# Mutating a nanobody against an HPr-family protein from Eubacteriales

The nanobody covered a surface formed by the target's N-terminal strand, its C-terminal helix and tail, and a loop of mixed charge. The target is annotated as a PTS HPr component phosphorylation site and may be one domain of a larger protein.

Target sequence: MIETIVLIDTMEKIKKFNVACQHHMGDVTVCSGRNIADGKELYKYRIDGKSILGLYSLDLSTPVKVEIEGDIDEELKSVINEMIA

Starting nanobody: QVQLQESGGGLVAAGGSLRLSCAASGNDFKIVETGWYRQAPGKERELVASISSSGRINYADSVKGRFTISRDNAKNTVYLAMASLKPEDTAVYYCAAEILFLVDGLYIRESSDFYWGQGTQVTVSS

Here is the predicted structure of the unmutated complex.
């Protein structure tokens, strides 16, 4: 499993990210609402990156954690690198 | 693979000012969030100020109005301008950063832990 941090703060970015997730052969989880206390991070929300309605429900004006299972293809790598926070 | 280097600490009289700098150096990295923490003897390390890659800034209540965090993205450097210093501000000040590394063509987070500088002592005399 790979973790990264991205900023998906425009509708264009949300759609592009969602399409890349749908094409990916593994789970993509988006974690938002980060709070760091006592050196531990906690996330309020975890949603499926393949769910466009799930993505629209998040506050994406701040960076989010993305957890990726499986072998990451070049489309998803490129999309993530464009959106690195 | 990335080094954080603090500078600008020292001894200053109460009411004085200091400017701390933290420079990040290395290859194939991006900074997501960076900031300043401090630890006084016998106390827990506490957040002083942070700035995200999107420009969002947070301050501890104890320093609001006196301290200003800023960054220079071209130099990978974050600054803490400290004014109206009080003896209570005496501490070791640490730069910390959340960093992504390029691994197999993808910027990833290898650890949930922040990267930390060595610390710089700030001493405010009464």
């Amino acid at each position: 499993m790979i973790e990264t941090i991205v900023l998906i703060d425009t509708m264009e970015k949300i759609k592009k990210f969602n399409v890349a997730c749908q094409h990916h052969m593994g789970d993509v989880t988006v974690c938002s609402g980060r709070n760091i206390a006592d050196g531990k991070e906690l996330y309020k929300y975890r949603i499926d990156g393949k769910s466009i309605l799930g993505l629209y429900s998040l506050d994406l004006s701040t960076p989010v954690k993305v957890e990726i299972e499986g072998d990451i293809d070049e489309e998803l790598k490129s999309v993530i690198n464009e959106m690195i926070a | 693979q990335v080094q954080l280097q603090e500078s600008g600490g020292g001894l200053v009289a109460a009411g004085g000012s200091l400017r701390l700098s933290c420079a990040a150096s290395g290859n194939d990295f991006k900074i997501v969030e960076t900031g300043w923490y401090r630890q006084a003897p016998g106390k827990e390390r506490e957040l002083v100020a942070s700035i995200s890659s999107s420009g969002r800034i947070n301050y501890a209540d104890s320093v609001k109005g006196r301290f200003t965090i800023s960054r220079d993205n071209a130099k990978n450097t974050v600054y803490l301008a400290m004014a109206s210093l009080k003896p209570e501000d005496t501490a070791v000040y640490y730069c910390a950063a959340e960093i992504l590394f390029l691994v197999d063509g993808l910027y990833i987070r290898e650890s949930s832990d922040f990267y930390w500088g060595q610390g710089t002592q700030v001493t405010v005399s009464s």

All structures and outcomes came from computational prediction, and none was confirmed by experiment. Each mutant was built on the working design, the best one up to that point. Numbering runs sequentially along each chain, and residues belong to the nanobody unless assigned to the target.

## Gly105→Ser and Tyr107→Met

Relative to the starting design, these CDR3 mutations were predicted to weaken the interaction. Ser105 kept the backbone hydrogen bond to target Asn81. Met107 still bonded to target Thr4 and packed against target Ile84, but lost its own bond to Asn81. Val32 and Ser53 also slipped off target Ala85, suggesting a looser fit around the target's tail.

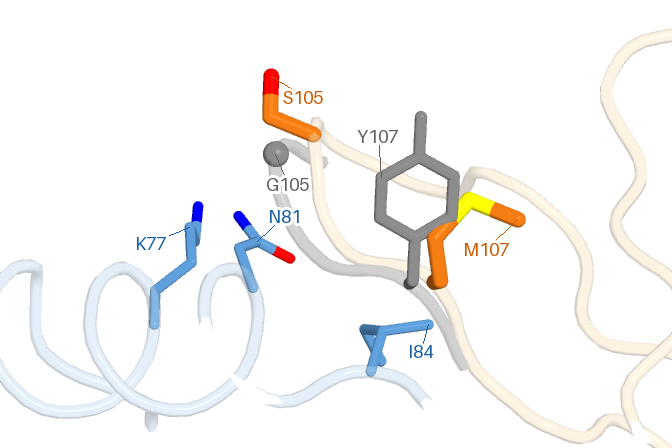
Gly105→Ser and Tyr107→Met near target Lys77, Asn81 and Ile84, with old side chains gray, new ones orange and target residues blue. Throughout, dashed lines are the polar contacts of just the one model drawn; only those that persist from model to model count as bonds in the text.

## Glu98→Ser and Phe114→Pro

For this CDR3 pair, predicted binding was lower. Glu98 had formed a salt bridge with target Arg34, and Phe114 had rested on target Ile36. The mutant could not be placed reliably, so its contacts were unknown, but losing both a charge partner and an aromatic ring plausibly loosened its hold on the target loop.

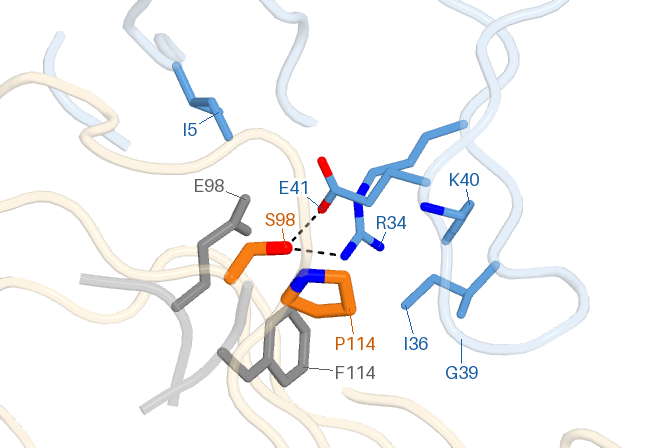
Glu98→Ser and Phe114→Pro beside target Arg34, Ile36 and Glu41.

## Glu33→Asp and Arg109→Ala

This mutant was classed as affinity-lowering in the prediction. Glu33 in CDR1 had paired with target Arg34, while Arg109 in CDR3 had bridged to target Glu3 and Glu41 and covered Ile5. No dependable binding geometry emerged. The shorter side chains may have fallen short of those partners.

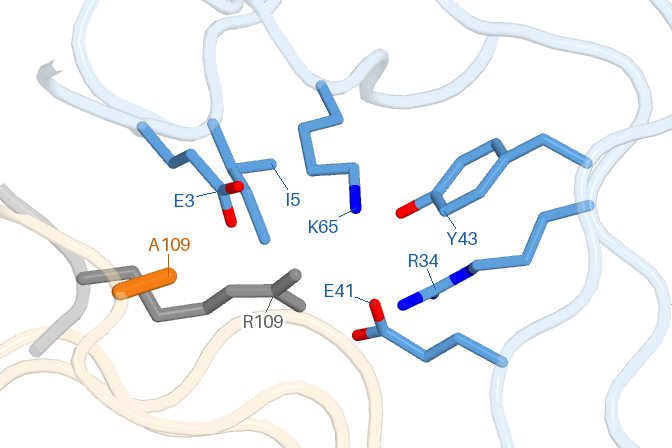
Arg109→Ala among target Glu3, Ile5, Arg34, Glu41 and Lys65.

## Leu106→Ile and Phe114→Trp

Relative to the working design, this pair strengthened the modelled interaction. Ile106 stayed against Lys77 and Ile80 on the target helix but no longer reached target Ile2. Trp114 lay on target Ile36 as phenylalanine had, and Ser53 lost its packing on target Ala85. The larger ring might bury more surface, but the contacts offered no clear explanation. Both mutations were carried forward.

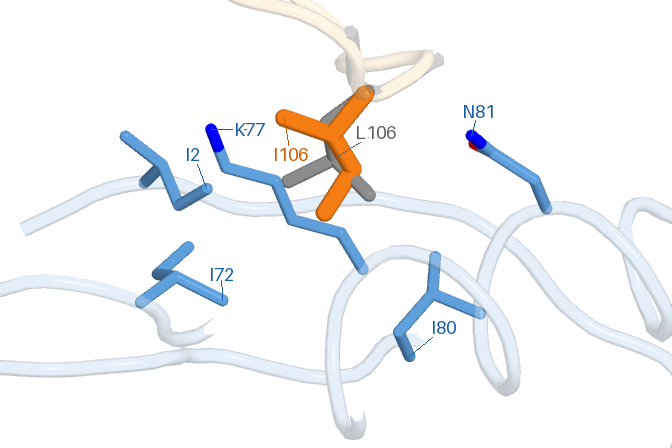
Leu106→Ile near target Ile2, Lys77 and Ile80.

## Arg109→Trp and Trp114→Leu

For these mutations, computed binding was much lower. Trp109 gave up arginine's salt bridges, kept the main-chain bond to target Glu3, and packed against target Ile5, Leu42, Tyr43 and Lys65. Leu114 still touched target Ile36, but Ile108 left target Ile2 and Tyr107 lost its bond to target Asn81. The bulky ring may have displaced CDR3, or leucine may have covered the target loop less well.

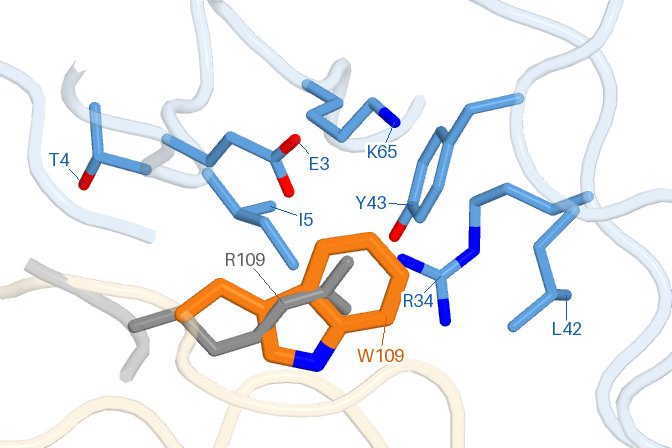
Arg109→Trp among target Glu3, Ile5, Leu42, Tyr43 and Lys65.

## Gly105→Ile and Tyr107→Lys

This mutant was predicted to be strongly affinity-lowering. Both original residues had made backbone hydrogen bonds to target Asn81, and the tyrosine had covered target Ile84. The model settled on no convincing complex. A branched residue could have strained the loop at the former glycine, and lysine's charge is a poor match for isoleucine.

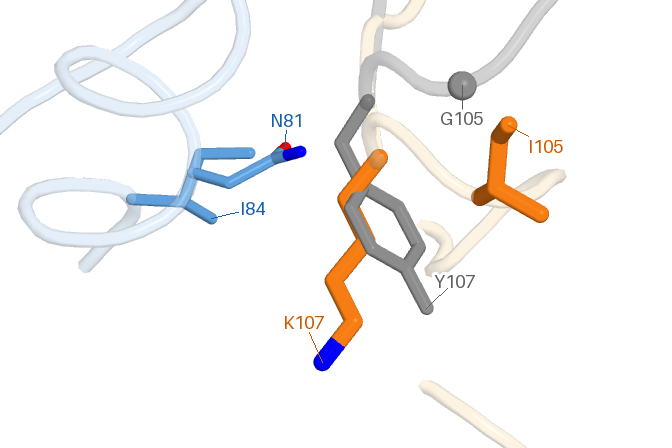
Gly105→Ile and Tyr107→Lys beside target Asn81 and Ile84.

## Leu100→Val and Ile108→Tyr

Compared with the working design, these CDR3 mutations gave a weaker predicted interaction. Val100 packed against target Ile84 and Tyr108 against target Ile2, just as their predecessors had. With the partners unchanged, the contacts left the decline unexplained.

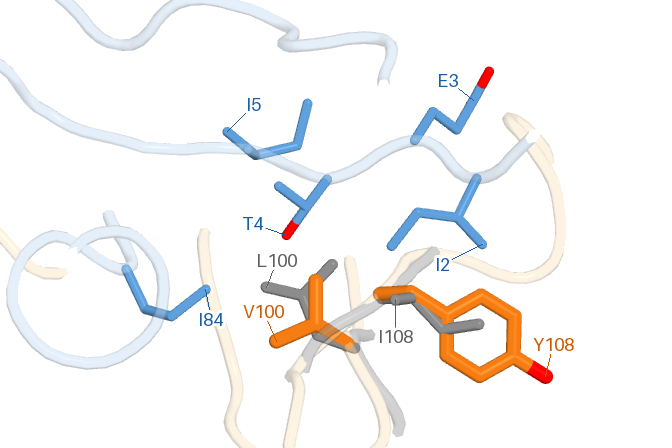
Leu100→Val and Ile108→Tyr near target Ile2, Ile5 and Ile84.

## Ile106→Trp and Tyr107→Phe

For this pair, modelled binding fell sharply. Trp106 reached beyond target Lys77 and Ile80 to Ile2, Ile68 and Ile72. Phe107 stayed on target Ile84 but lost the backbone bond to target Asn81, and Arg109 came away from target Ile5. Accommodating tryptophan may have shifted the rest of CDR3, although the missing tyrosine hydroxyl could also have mattered.

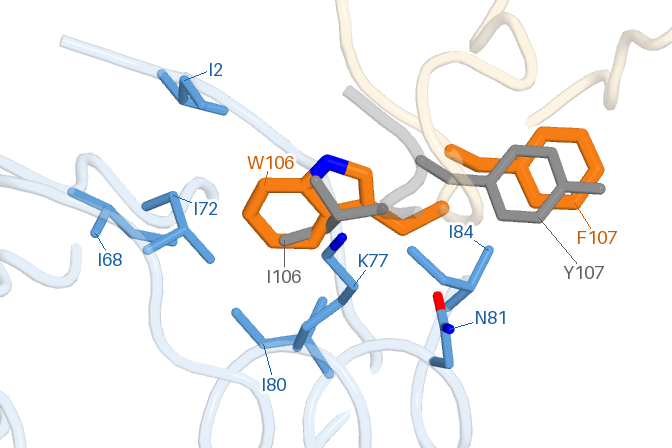
Ile106→Trp and Tyr107→Phe with target Ile2, Ile68, Ile72, Lys77, Ile80 and Ile84.

## Glu33→Arg and Gly105→Tyr

The prediction marked this mutant as affinity-lowering. Position 33 traded its salt bridge with target Arg34 for a close approach of two positive charges. Tyr105 preserved the backbone bond to target Asn81, and Asp104 gained a salt bridge with target Lys77. Repulsion from Arg34 was a likely cost, though the effect of replacing glycine could not be separated from it.

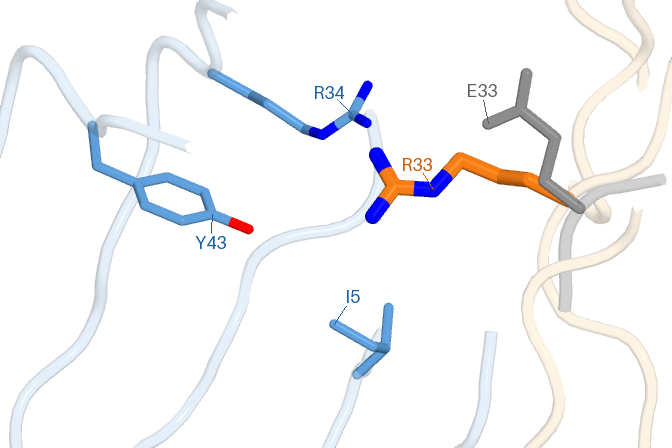
Glu33→Arg beside target Ile5, Arg34 and Tyr43.

## Lys30→Arg and Arg109→Leu

Relative to the working design, these mutations were predicted to strengthen the interaction. In CDR1, Lys30 had only grazed target Ile84, whereas Arg30 packed against it and hydrogen-bonded to the backbone of target Ala85. Leu109 gave up the salt bridges to target Glu3 and Glu41, but also removed a positive charge near target Arg34 and Lys65. It kept the main-chain bond to Glu3 and lay against target Glu3, Ile5 and Lys65, suggesting that a medium hydrophobic residue suited this patch of mixed charge.

Framework residues Tyr37 and Leu47 also engaged the target loop around Ile36, while Tyr107 lost its bond to target Asn81. Both mutations joined the working design.

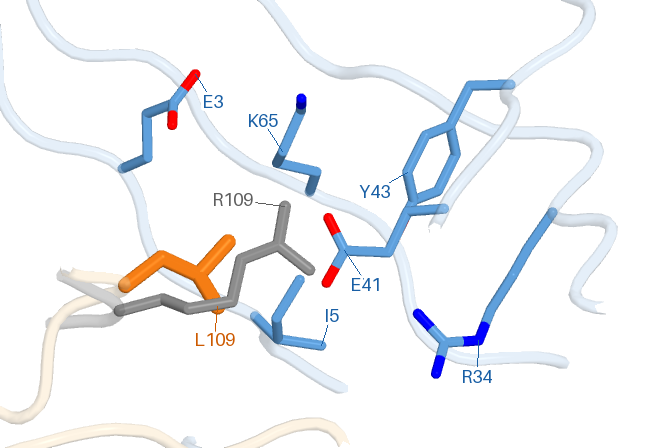
Arg109→Leu among target Glu3, Ile5, Arg34, Glu41 and Lys65.

## Ile106→Gln and Ser112→Asn

For this CDR3 pair, expected binding was lower. Gln106 exchanged packing on target Lys77 and Ile80 for a hydrogen bond to target Asn81. Ser112 had hardly met the target, while Asn112 made a main-chain bond to target Glu41. Ser53 lost a bond to the backbone of target Ala85. The new polar contacts apparently did not repay these losses.

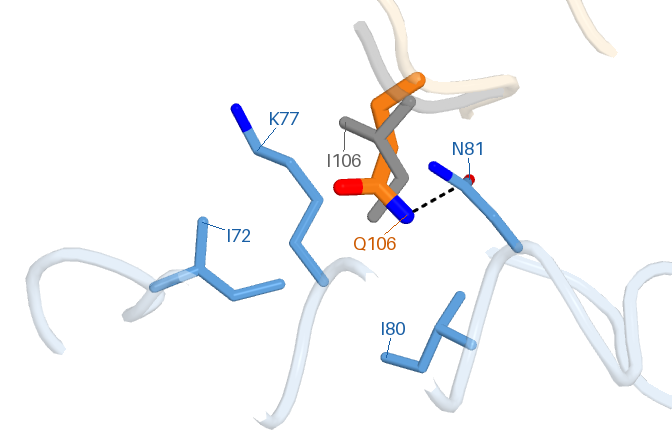
Ile106→Gln near target Lys77, Ile80 and Asn81.

## Glu98→Arg and Asp104→Phe

This mutant was computed to be strongly affinity-lowering. Glu98 had paired with target Arg34 while sitting close to target Glu41; Arg98 instead paired with Glu41 and brought like charge to Arg34. Phe104 kept the backbone bond to target Lys77. Arg30 lost its bond to target Ala85, and Tyr37 left the target loop. Arg34 appeared to be the more valuable charge partner, though Phe104 may have contributed to the drop.

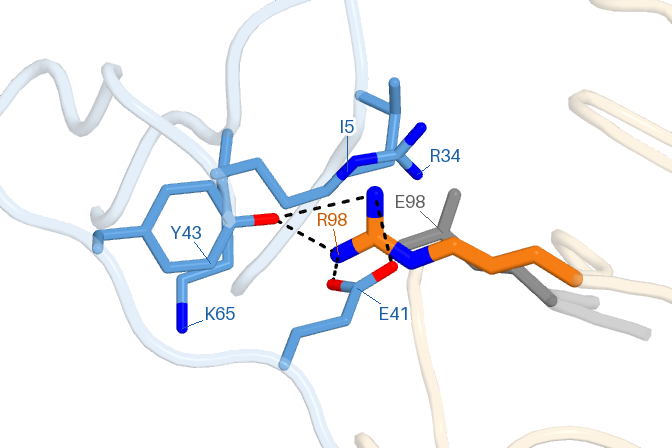
Glu98→Arg near target Ile5, Arg34 and Glu41.

## Ser50→Ala and Leu109→Ile

Relative to the working design, this pair weakened the modelled interaction. Position 50 in CDR2 only brushed target Ile36, before and after. Ile109 retained all of leucine's partners and added target Thr4. Branching next to the backbone might fit less well here, but nothing in the contacts accounted for the result.

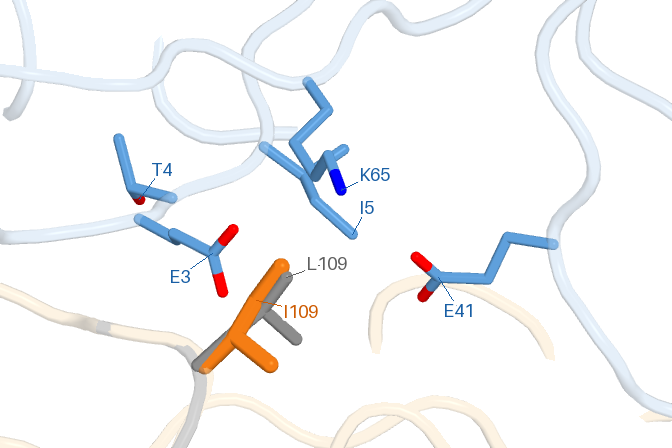
Leu109→Ile against target Glu3, Thr4, Ile5 and Lys65.

## Glu98→Lys and Trp114→Lys

For these mutations, predicted binding was lower. Lys98 bridged to target Glu41 in place of Arg34. Lys114 lost tryptophan's packing across target Ile36, Gly39 and Lys40, and both lysines sat near the positive Arg34. Tyr37 again left the target loop and Arg30 lost its bond to target Ala85, while Tyr107 regained target Asn81. Repulsion and lost aromatic packing probably both contributed.

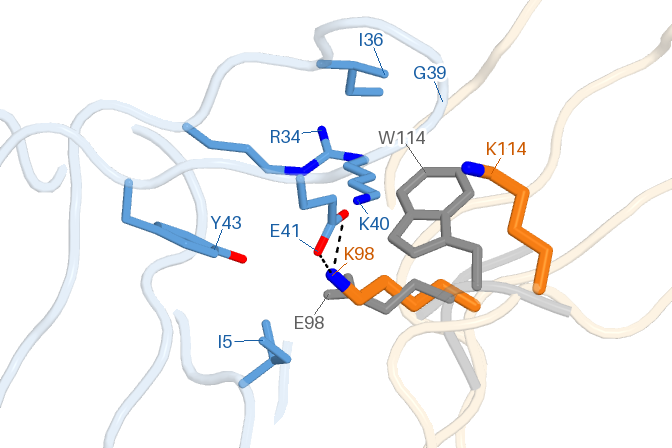
Glu98→Lys and Trp114→Lys with target Arg34, Ile36, Gly39, Lys40 and Glu41.

## Arg30→Lys and Asp113→Lys

The model classed this mutant as strongly affinity-lowering. Lys30 still packed against target Ile84 but lacked arginine's bond to target Ala85. In CDR3, Asp113 had lightly touched target Lys40, and Lys113 found no stable partner. Leu47 and Leu109 lost packing on target Ile36 and Lys65, respectively, although Tyr107 recovered target Asn81. The result was consistent with a useful role for Arg30, but the charge reversal near Lys40 could also have been responsible.

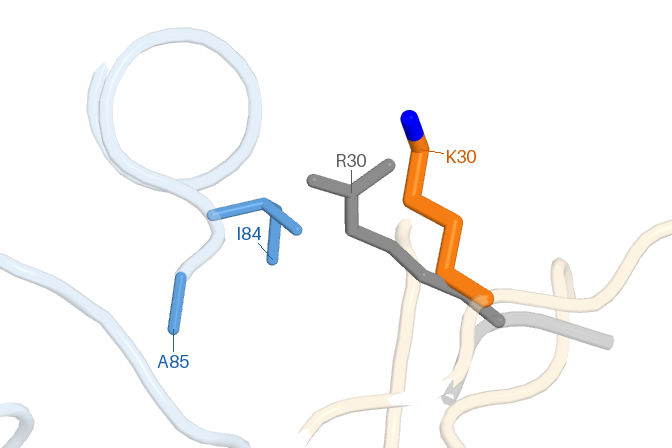
Arg30→Lys beside target Ile84 and Ala85.

## Gly105→Arg and Ile106→Tyr

Compared with the working design, this pair made the predicted interaction much weaker. Gly105 had bonded through its backbone to target Asn81, and Ile106 had nestled against target Lys77 and Ile80. The mutant's placement was too uncertain to assign contacts. Two large side chains may have crowded the target helix.

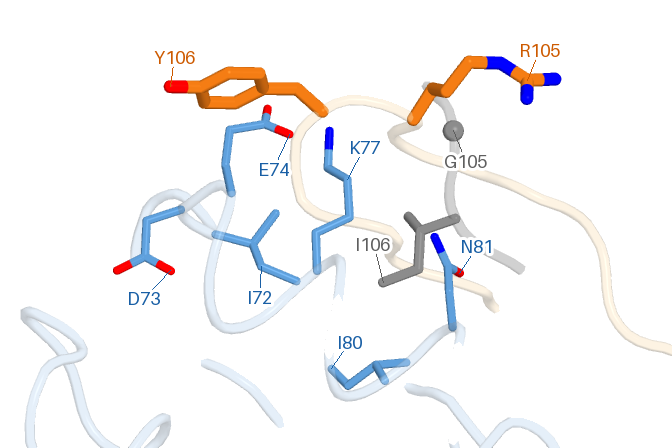
Gly105→Arg and Ile106→Tyr, laid onto the working design's pose, near target Lys77, Ile80 and Asn81.

## The final design

The best design carried Lys30→Arg, Leu106→Ile, Arg109→Leu and Phe114→Trp. Its predicted binding was far better than that of the starting nanobody, and its interface was modelled with confidence.

Final nanobody: QVQLQESGGGLVAAGGSLRLSCAASGNDFRIVETGWYRQAPGKERELVASISSSGRINYADSVKGRFTISRDNAKNTVYLAMASLKPEDTAVYYCAAEILFLVDGIYILESSDWYWGQGTQVTVSS

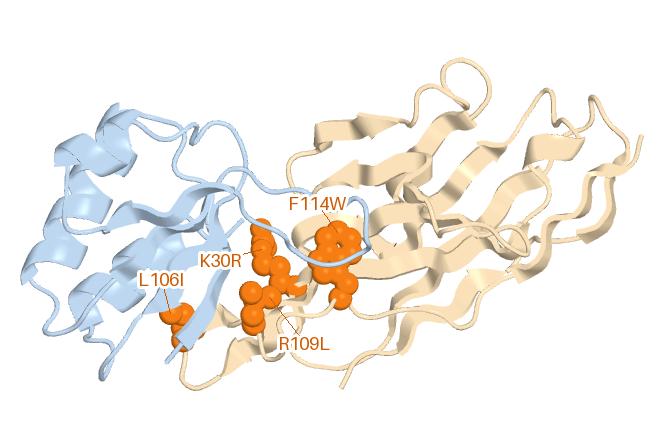
The final complex, with the target pale blue, the nanobody pale orange and the side chains that differ from the start as orange spheres.

## What the target wants from a binder

Because mutations came in pairs, preferences at single positions remained inferences. Along the target's first strand and last helix, the predictions favored hydrophobic packing supported by backbone hydrogen bonds. Leu109 bonded to target Glu3 and covered Ile5, Ile108 met target Ile2, Ile106 fitted against target Lys77 and Ile80, and Leu100 and Tyr107 covered target Ile84. Gly105 bonded to target Asn81, and every mutant that replaced it fared worse. At the target's tail, the favored design used Arg30 to reach the backbone of Ala85.

On the target loop, the predictions favored Glu33 and Glu98 as acidic partners for Arg34, and a broad aromatic, Trp114, over target Ile36, Gly39 and Lys40, with support from framework Tyr37 and Leu47.

They disfavored positive charge at nanobody positions 33, 98, 113 and 114, large aromatics at 106 and 109, and a polar residue at 106. Touching more target residues did not in itself improve predicted binding.